# Fitting a minibinder to a ShKT domain-containing protein

The binder covered a broad surface on a ShKT domain-containing protein from Durocryptodira. At one side lay a loop leading into a short, polar helix. At the other lay helices rich in aromatic residues, with further loops completing the site. The 93-residue minibinder met this surface with two helices and a loop.

Target sequence: MFAPSTNFLLFSFLPAAGLSNFYLSPVYAALSTDLPEVQIEITDQHNELRRLVYPTARNMLKMVWNAEAAKNAKSWAEQCIYSHSPVSRRKVGNITCGENLYYSSVPKSWSSALQGWFDERDSFTFGVEPTSSNAVTGHYTQMVWYKSYEIGCSFAFCPYSALYKYYYVCHYYPAGNVVGSTTTPYKKGDPCGDCPDACDNVLCTNPCKYEDTYANCGQLKKQYTCKHPFVLKYCTGSCQCTTEIQ

Starting binder sequence: MVKWKISYAEGQFFADPLGAFQLTASKKGDLLIVKNEAVRVTIDFKNKDYAIVIIERLPAPKELEPVLKEEYEDLKGAFSFILKELGGELIEE

The two are predicted to dock like this:
Amino acid sequence: MFAPSTNFLLFSFLPAAGLSNFYLSPVYAALSTDLPEVQIEITDQHNELRRLVYPTARNMLKMVWNAEAAKNAKSWAEQCIYSHSPVSRRKVGNITCGENLYYSSVPKSWSSALQGWFDERDSFTFGVEPTSSNAVTGHYTQMVWYKSYEIGCSFAFCPYSALYKYYYVCHYYPAGNVVGSTTTPYKKGDPCGDCPDACDNVLCTNPCKYEDTYANCGQLKKQYTCKHPFVLKYCTGSCQCTTEIQ
Amino acid sequence: MVKWKISYAEGQFFADPLGAFQLTASKKGDLLIVKNEAVRVTIDFKNKDYAIVIIERLPAPKELEPVLKEEYEDLKGAFSFILKELGGELIEE
């Protein structure tokens, strides 16, 4: 069992390594979002699900991977705290990301975890506030939020959790689920109706790349215009972009 | 807890940017209440010349105390920044 001095010292320093690896399976390795193929799986599945929304969307943006968002998601997932991260921990530049959390007692593929969030659509009716306080649809509406065009996710194994050892965190840039708009996560209409010259199979490819500091800048511009000093200063994208999705 | 005084019009404007923070809104008379697990923001529109904005920390379960305290401080800072940019006056800390 031990060489007298060597095994004793290795045993003293190995319990975390030996125990933290207890029974790690190829599934943990396959869930790492450091792997390009996992990044592609997550991104492609979001885009496929965004193509499948009912009613159809006229302004749904195609998502791409965001490595900084994924780094923030990793830092949070590794805390093994099953609660939303503080706002300051999910910023990319000055822009706050949205956050979806999933934790499970058994390992799930990313595709299965993402489908679980999307299936909340069963309790969702476009444009209609839910009548039950028990209805949970916020993961769905964030996944299909038209303006969220970048995504970064991480998986963590949490060995000291009593029930849920498998933790999945996704950050959405910019954040969706704007208060007052959660029942209309996108604009209803013919696919690519708002992006006829920048369409990739149902999805718009022309996001506004100027910064809107706040996720609701489009609404603020519509109601108060860019003549309002706050809107002019903090909603640069909404005020300057002309044909891009805003 | 902090308390701000702002013009009525800018108080209505302030309510809209709160939507960017994924908070839950409800009304009770002339009060607009916007909250999550860490913070409650009460916007009192009772006076027609100004609004009073109260930003309060909510009680947290012991295991979540550090996380929800950090969230409260983050949101208090963000909301206070917006209120100051809108010409609000801090009247109580």
């Amino acid at each position: 069992m031990f060489a007298p001095s060597t095994n004793f010292l290795l045993f003293s320093f190995l319990p975390a390594a030996g125990l933290s690896n207890f029974y790690l399976s190829p599934v943990y390795a396959a869930l790492s979002t450091d792997l390009p193929e996992v990044q592609i799986e997550i991104t492609d599945q979001h885009n496929e699900l965004r193509r499948l929304v009912y009613p159809t969307a006229r302004n749904m943006l195609k998502m791409v991977w965001n490595a900084e968002a994924a780094k923030n998601a990793k830092s949070w997932a590794e805390q093994c705290i099953y609660s939303h991260s503080p706002v300051s921990r999910r910023k990319v530049g000055n822009i706050t990301c949205g956050e979806n959390l999933y934790y499970s007692s058994v390992p799930k593929s990313w595709s299965s975890a993402l489908q679980g969030w999307f299936d909340e659509r069963d309790s969702f009716t476009f444009g209609v506030e839910p009548t039950s306080s028990n209805a949970v649809t916020g993961h769905y509406t964030q996944m299909v939020w038209y303006k969220s065009y970048e995504i970064g996710c991480s998986f963590a194994f949490c060995p000291y959790s009593a029930l849920y050892k498998y933790y999945y965190v996704c950050h959405y840039y910019p954040a969706g689920n704007v208060v007052g708009s959660t029942t209309t996560p996108y604009k209803k209409g013919d696919p690519c109706g708002d992006c006829p010259d920048a369409c990739d199979n149902v999805l718009c490819t022309n996001p506004c790349k100027y910064e809107d500091t706040y996720a609701n800048c489009g609404q603020l511009k519509k109601q108060y215009t860019c003549k309002h000093p706050f809107v002019l200063k903090y909603c640069t994208g909404s005020c300057q972009c002309t044909t891009e999705i805003q | 807890m902090v308390k701000w005084k702002i013009s009525y019009a800018e108080g209505q404007f302030f309510a809209d940017p709160l939507g960017a923070f994924q908070l839950t809104a409800s009304k009770k008379g002339d009060l607009l209440i916007v909250k999550n697990e860490a913070v409650r923001v009460t916007i009192d529109f009772k006076n027609k010349d100004y609004a009073i904005v109260i930003i309060e920390r909510l009680p947290a379960p012991k295991e979540l105390e550090p996380v929800l305290k950090e969230e409260y401080e983050d949101l208090k800072g963000a909301f206070s920044f917006i209120l100051k940019e809108l010409g609000g006056e801090l009247i109580e800390e």

All structures and binding effects here were computed, not measured in a laboratory. Each variant was compared with the working design, the best one found up to that point.

## Contacts around the site

F81I changed a residue in binder helix 2 that rested against target Y234. The variant was predicted to bind far less tightly than the working design, still the starting sequence. No reliable bound structure emerged, but the shorter isoleucine may have been unable to replace a contact between aromatic rings.

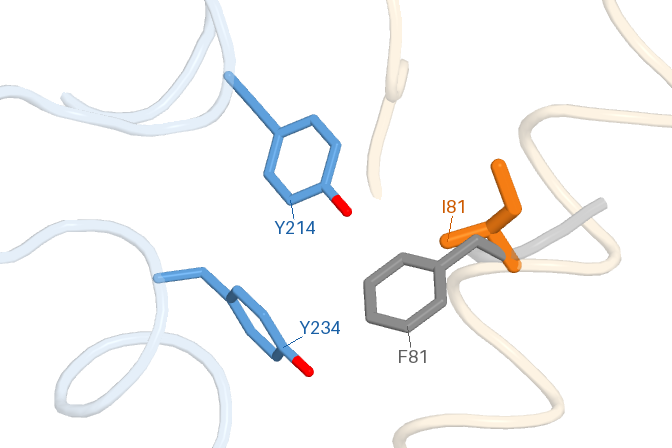
F81I near target Y214 and Y234, with the old side chain gray, the new one orange and target residues blue. These views use one predicted model apiece and draw its polar contacts as dashes; some don't hold up in repeat predictions, and the text doesn't count them.

Q22T altered a binder loop residue that touched target N177 and hydrogen-bonded to the backbone of G176. Predicted affinity went sharply down. The model could not place this variant with confidence; threonine plausibly lacked the reach for that backbone bond.

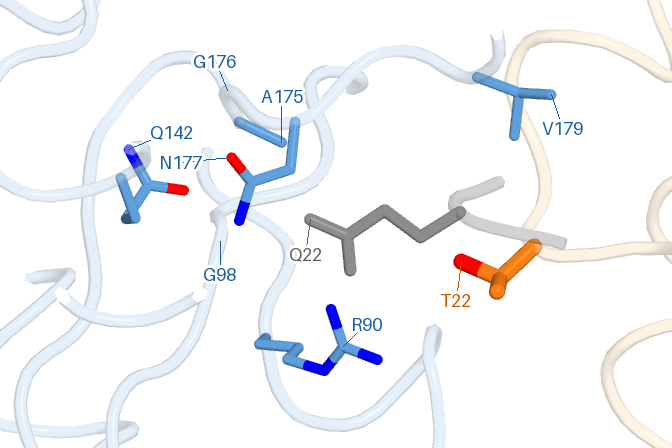
Q22T with target residues including R90, G176, N177 and V179.

Consider E71D, in binder helix 2, where glutamate lay against target P86 and hydrogen-bonded to the backbone of V87. Computed affinity was greatly lowered, and the binding geometry became uncertain. Aspartate kept the charge with one carbon fewer, so length probably mattered.

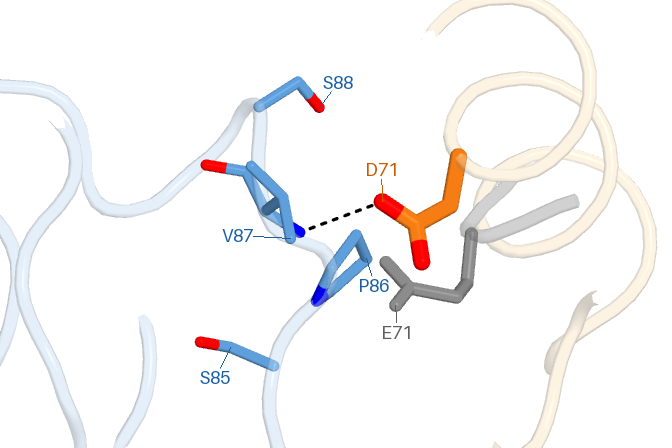
E71D beside target S85, P86, V87 and S88.

E85F replaced a helix 2 glutamate that contacted target F230, formed a salt bridge with K233 and hydrogen-bonded to Y234. This variant was expected to bind much less tightly. Without a trustworthy complex the cause stayed unclear, though a bulky, wholly nonpolar ring may have suited this partly polar spot poorly.

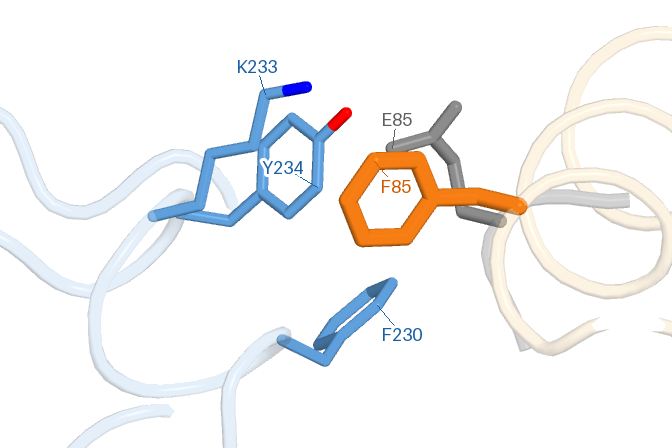
E85F laid onto the earlier design's pose, near target F230, K233 and Y234.

## Helix 1 and the target's aromatic patch

F13Y added a hydroxyl to a binder ring nestled among target Y224, H228, F230 and V231. Modelled affinity dropped steeply, and no dependable placement was found. The largely hydrophobic pocket may have offered the hydroxyl neither room nor a partner.

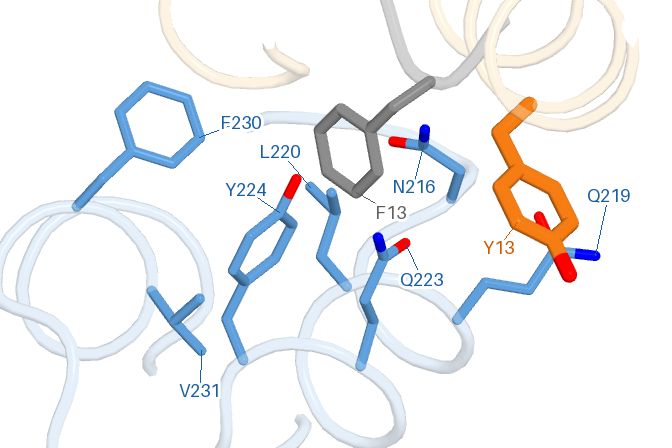
F13Y among target residues including L220, Y224, F230 and V231.

F13N put a small amide in place of the same ring. Relative to the working design, predicted affinity was much reduced, again without a credible complex. Together, the two substitutions suggested that the pocket favored a large side chain with no polar tip.

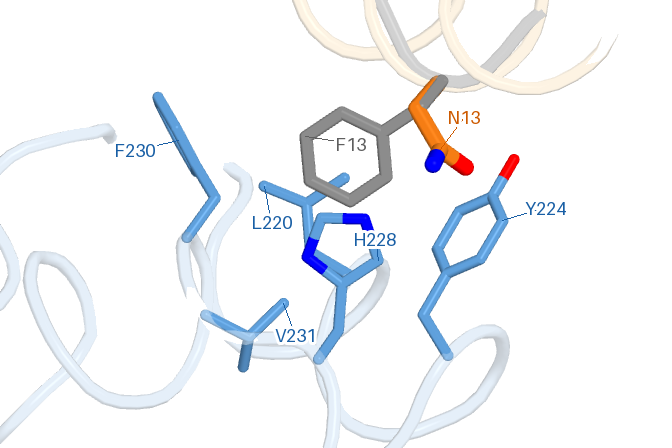
F13N laid onto the earlier design's pose, near target L220, Y224, H228, F230 and V231.

P17V exchanged a helix 1 proline that leaned on target L220. The variant was predicted to bind far more tightly, and it became the working design. Valine kept L220 and also reached target Y214, while binder D16 gained a hydrogen bond to target Q223. The branched side chain probably filled this hydrophobic space better, and removing proline may have let the helix settle.

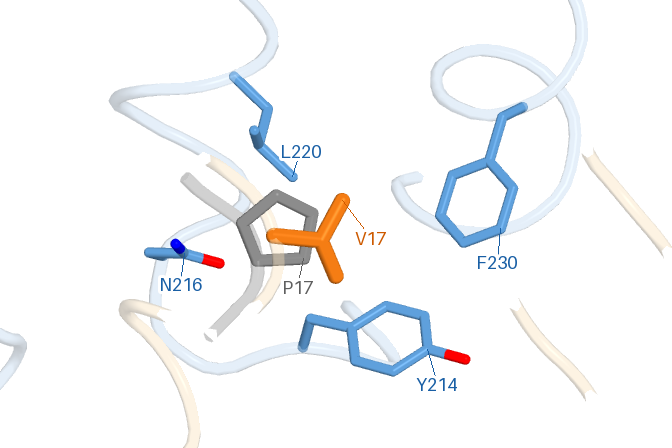
P17V beside target Y214, N216, L220 and F230.

## Helix 2 along the target's loop and short helix

V67N, made with V17 now in place, changed a binder valine that sat against target W76, I81 and P86. Computed affinity went down. Asparagine held no lasting contact, and binder E71 lost its bond to the target's V87 backbone. A polar amide was likely a poor match for these nonpolar neighbors.

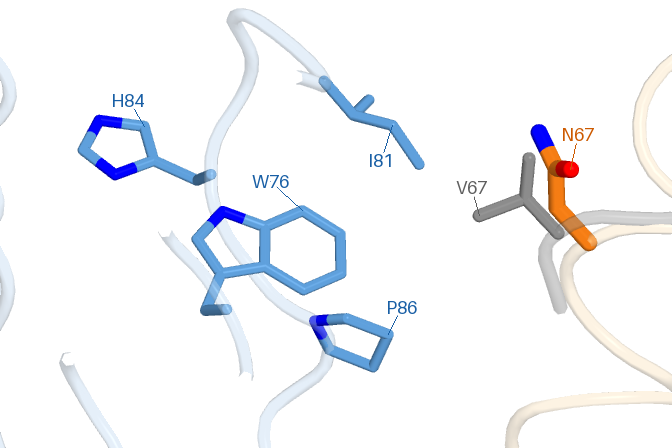
V67N near target W76, I81, H84 and P86.

L64F enlarged a binder leucine that only grazed target I81 and S83. Predicted affinity was lowered. The ring did settle against S83, so the contacts did not explain the loss.

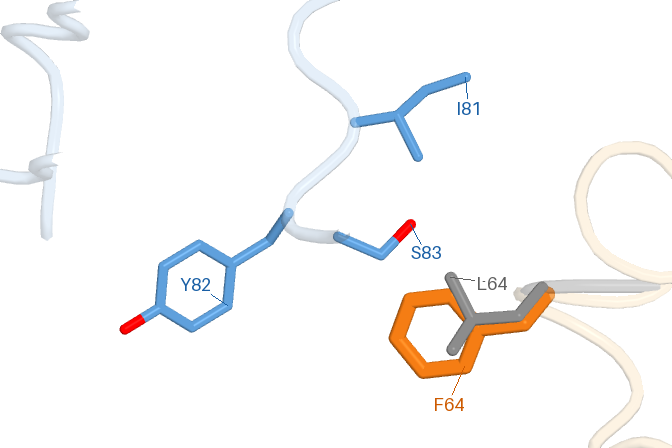
L64F near target I81, Y82 and S83.

A78E placed an acid where binder alanine had made no persistent contact with the target. The variant was expected to bind more tightly and was carried forward alongside P17V. Glutamate formed a salt bridge with target K91, and reaching this positive charge probably accounted for the gain.

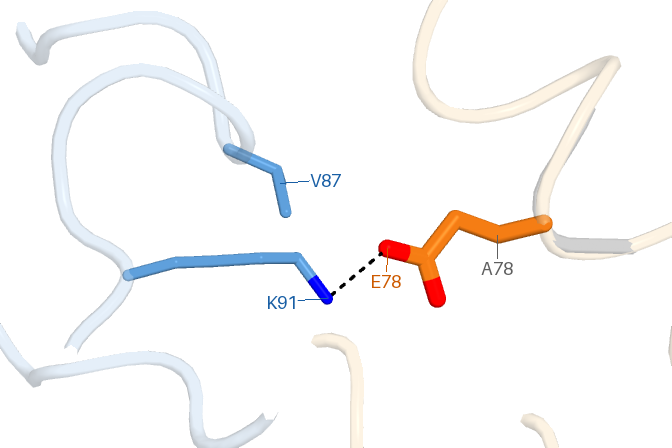
A78E beside target V87 and K91.

E70D shortened a binder glutamate that lay on target P86 and paired with R89. Modelled affinity fell a long way. Aspartate kept the salt bridge but left P86. Binder V67 also lost target I81, and binder D74 lost its bond to the target's S88 backbone, although binder Q22 gained one to target R90. Charge alone apparently could not hold this stretch in position.

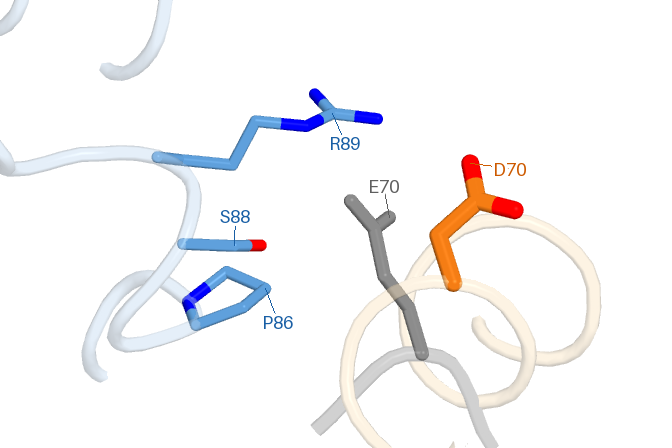
E70D beside target P86, S88 and R89.

Consider D74I, which removed a binder aspartate hydrogen-bonded to both the side chain and backbone of target S88. Predicted affinity was greatly lowered. Isoleucine still touched S88 but could form neither bond. Contacts shifted widely: binder E71 bonded to the S88 backbone, Q22 traded target G176 for R90, L64 replaced V67 against target I81, and G19 lost target V179. The aspartate had probably helped align the whole binder.

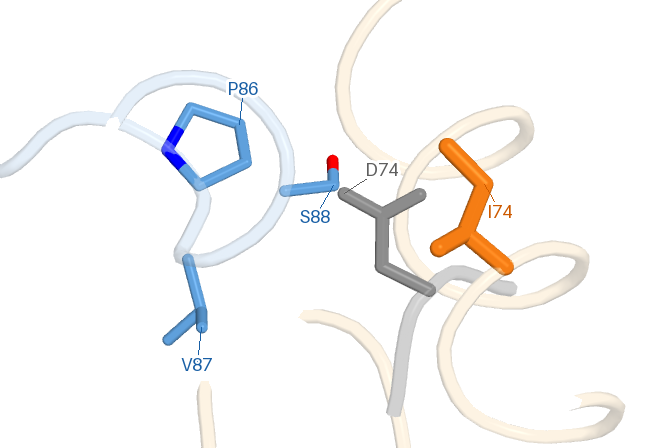
D74I beside target P86, V87 and S88.

## Close approaches and edges of the interface

A20L enlarged a helix 1 alanine that touched target Y214 and N216 in the working design. The variant was predicted to bind far less tightly. Leucine kept both neighbors, but binder V17 lost Y214, and the backbone hydrogen bond between binder G19 and target V179 disappeared. The extra bulk likely wedged the surfaces apart.

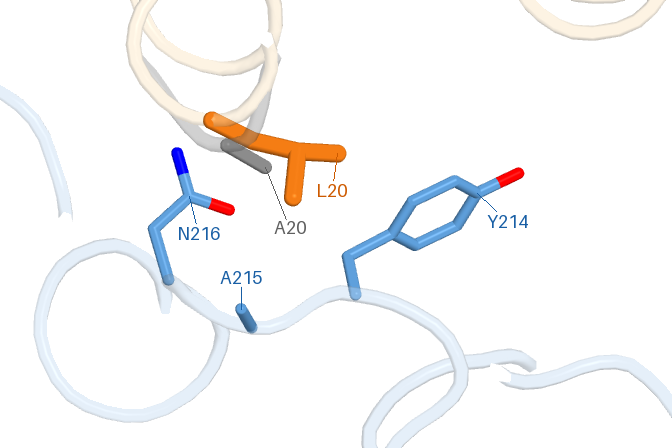
A20L beside target Y214, A215 and N216.

E70A cut the binder glutamate facing target P86 and R89 down to a methyl group. Computed affinity went sharply down. Alanine made no stable contact, and binder E71 and D74 lost their bonds to the backbones of target V87 and S88. As with E70D, leaving P86 coincided with losses nearby, suggesting that glutamate's length supported its neighbors.

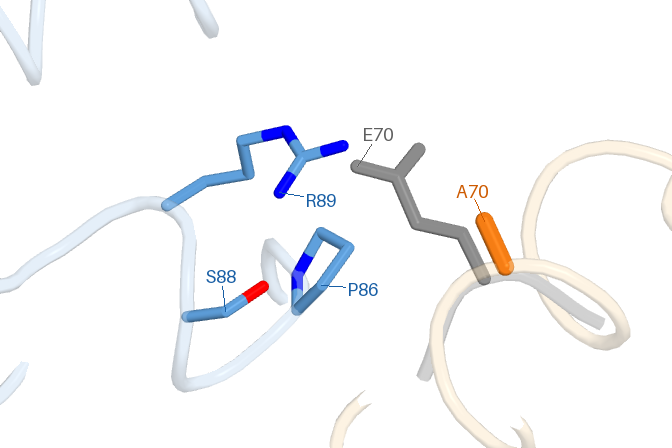
E70A near target P86, S88 and R89.

E85D shortened the binder glutamate that spanned target F230, K233 and Y234. Relative to the working design, expected affinity was reduced. Aspartate retained the K233 salt bridge and still touched Y234, but lost the hydrogen bond and the F230 contact, probably for lack of reach.

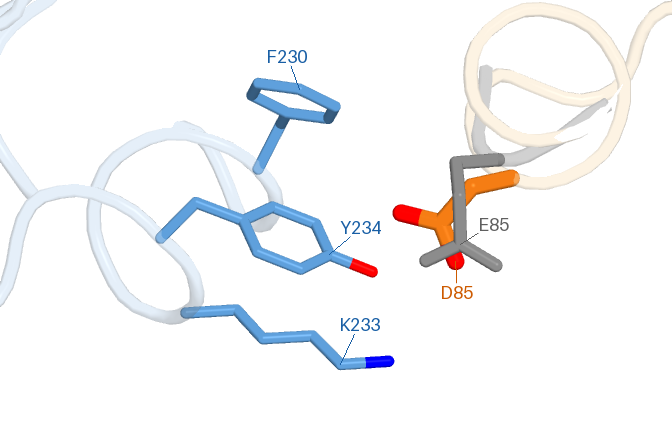
E85D near target F230, K233 and Y234.

L23I reshaped a binder loop residue that just brushed target V179. The variant was predicted to bind about as tightly as the working design and was not adopted. Isoleucine made similarly marginal contact, which likely left its shape with little influence.

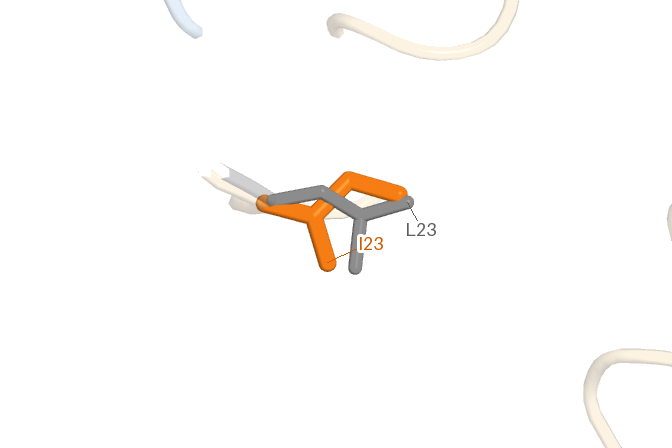
L23I, with no target residue close enough to be drawn.

E85H put histidine in place of the binder glutamate contacting target F230, K233 and Y234. Modelled affinity stayed roughly level, and glutamate was retained. Histidine kept only the F230 contact, so the salt bridge appeared dispensable. Its ring may have served by reaching F230, unlike aspartate, while remaining smaller and more polar than phenylalanine.

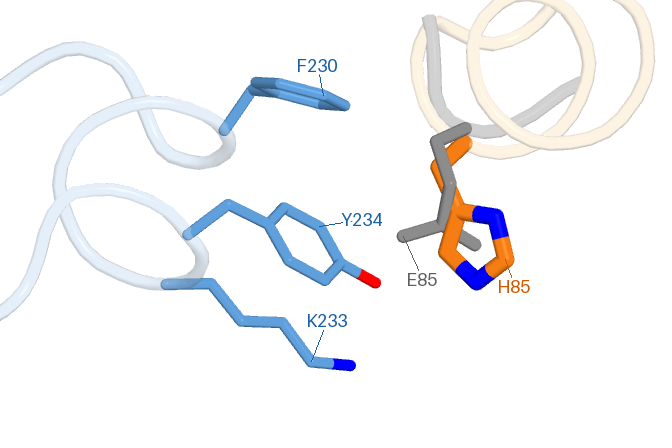
E85H near target F230, K233 and Y234.

## The complete interface

The best design overall was P17V+A78E. It was predicted to bind far more tightly than the starting binder, with a confidently modelled interface.

Final binder sequence: MVKWKISYAEGQFFADVLGAFQLTASKKGDLLIVKNEAVRVTIDFKNKDYAIVIIERLPAPKELEPVLKEEYEDLKGEFSFILKELGGELIEE

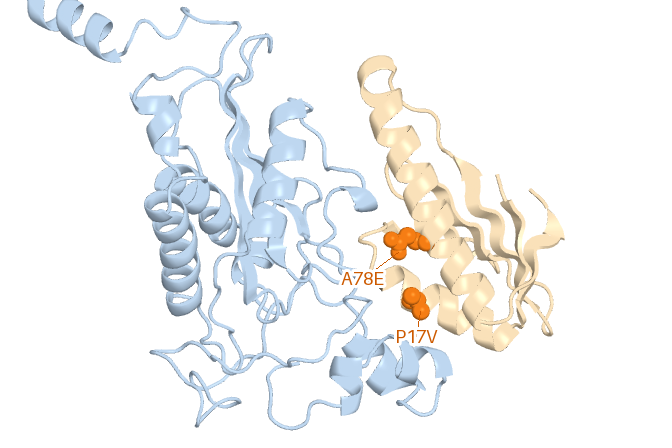
The whole final complex, with the target pale blue, the binder pale orange and the side chains that differ from the start as orange spheres.

At the target's aromatic patch, the predictions favored phenylalanine at binder positions 13 and 81, valine at 17 against target Y214 and L220, and a small alanine at 20. Binder position 85 accepted glutamate or histidine, both polar and able to reach target F230. In the binder's loop, glutamine was preferred at 22, where it bonded to the target backbone.

Along the target's loop and short helix, the predictions favored nonpolar valine at binder position 67, followed by acids of particular lengths: glutamate at 70 and 71 against target P86, aspartate at 74 for target S88, and glutamate at 78 for target K91. They argued against shortening the contacting glutamates, adding polar groups at 13 or 67, adding bulk at 20 or 64, and putting purely hydrophobic side chains at 74 or 85.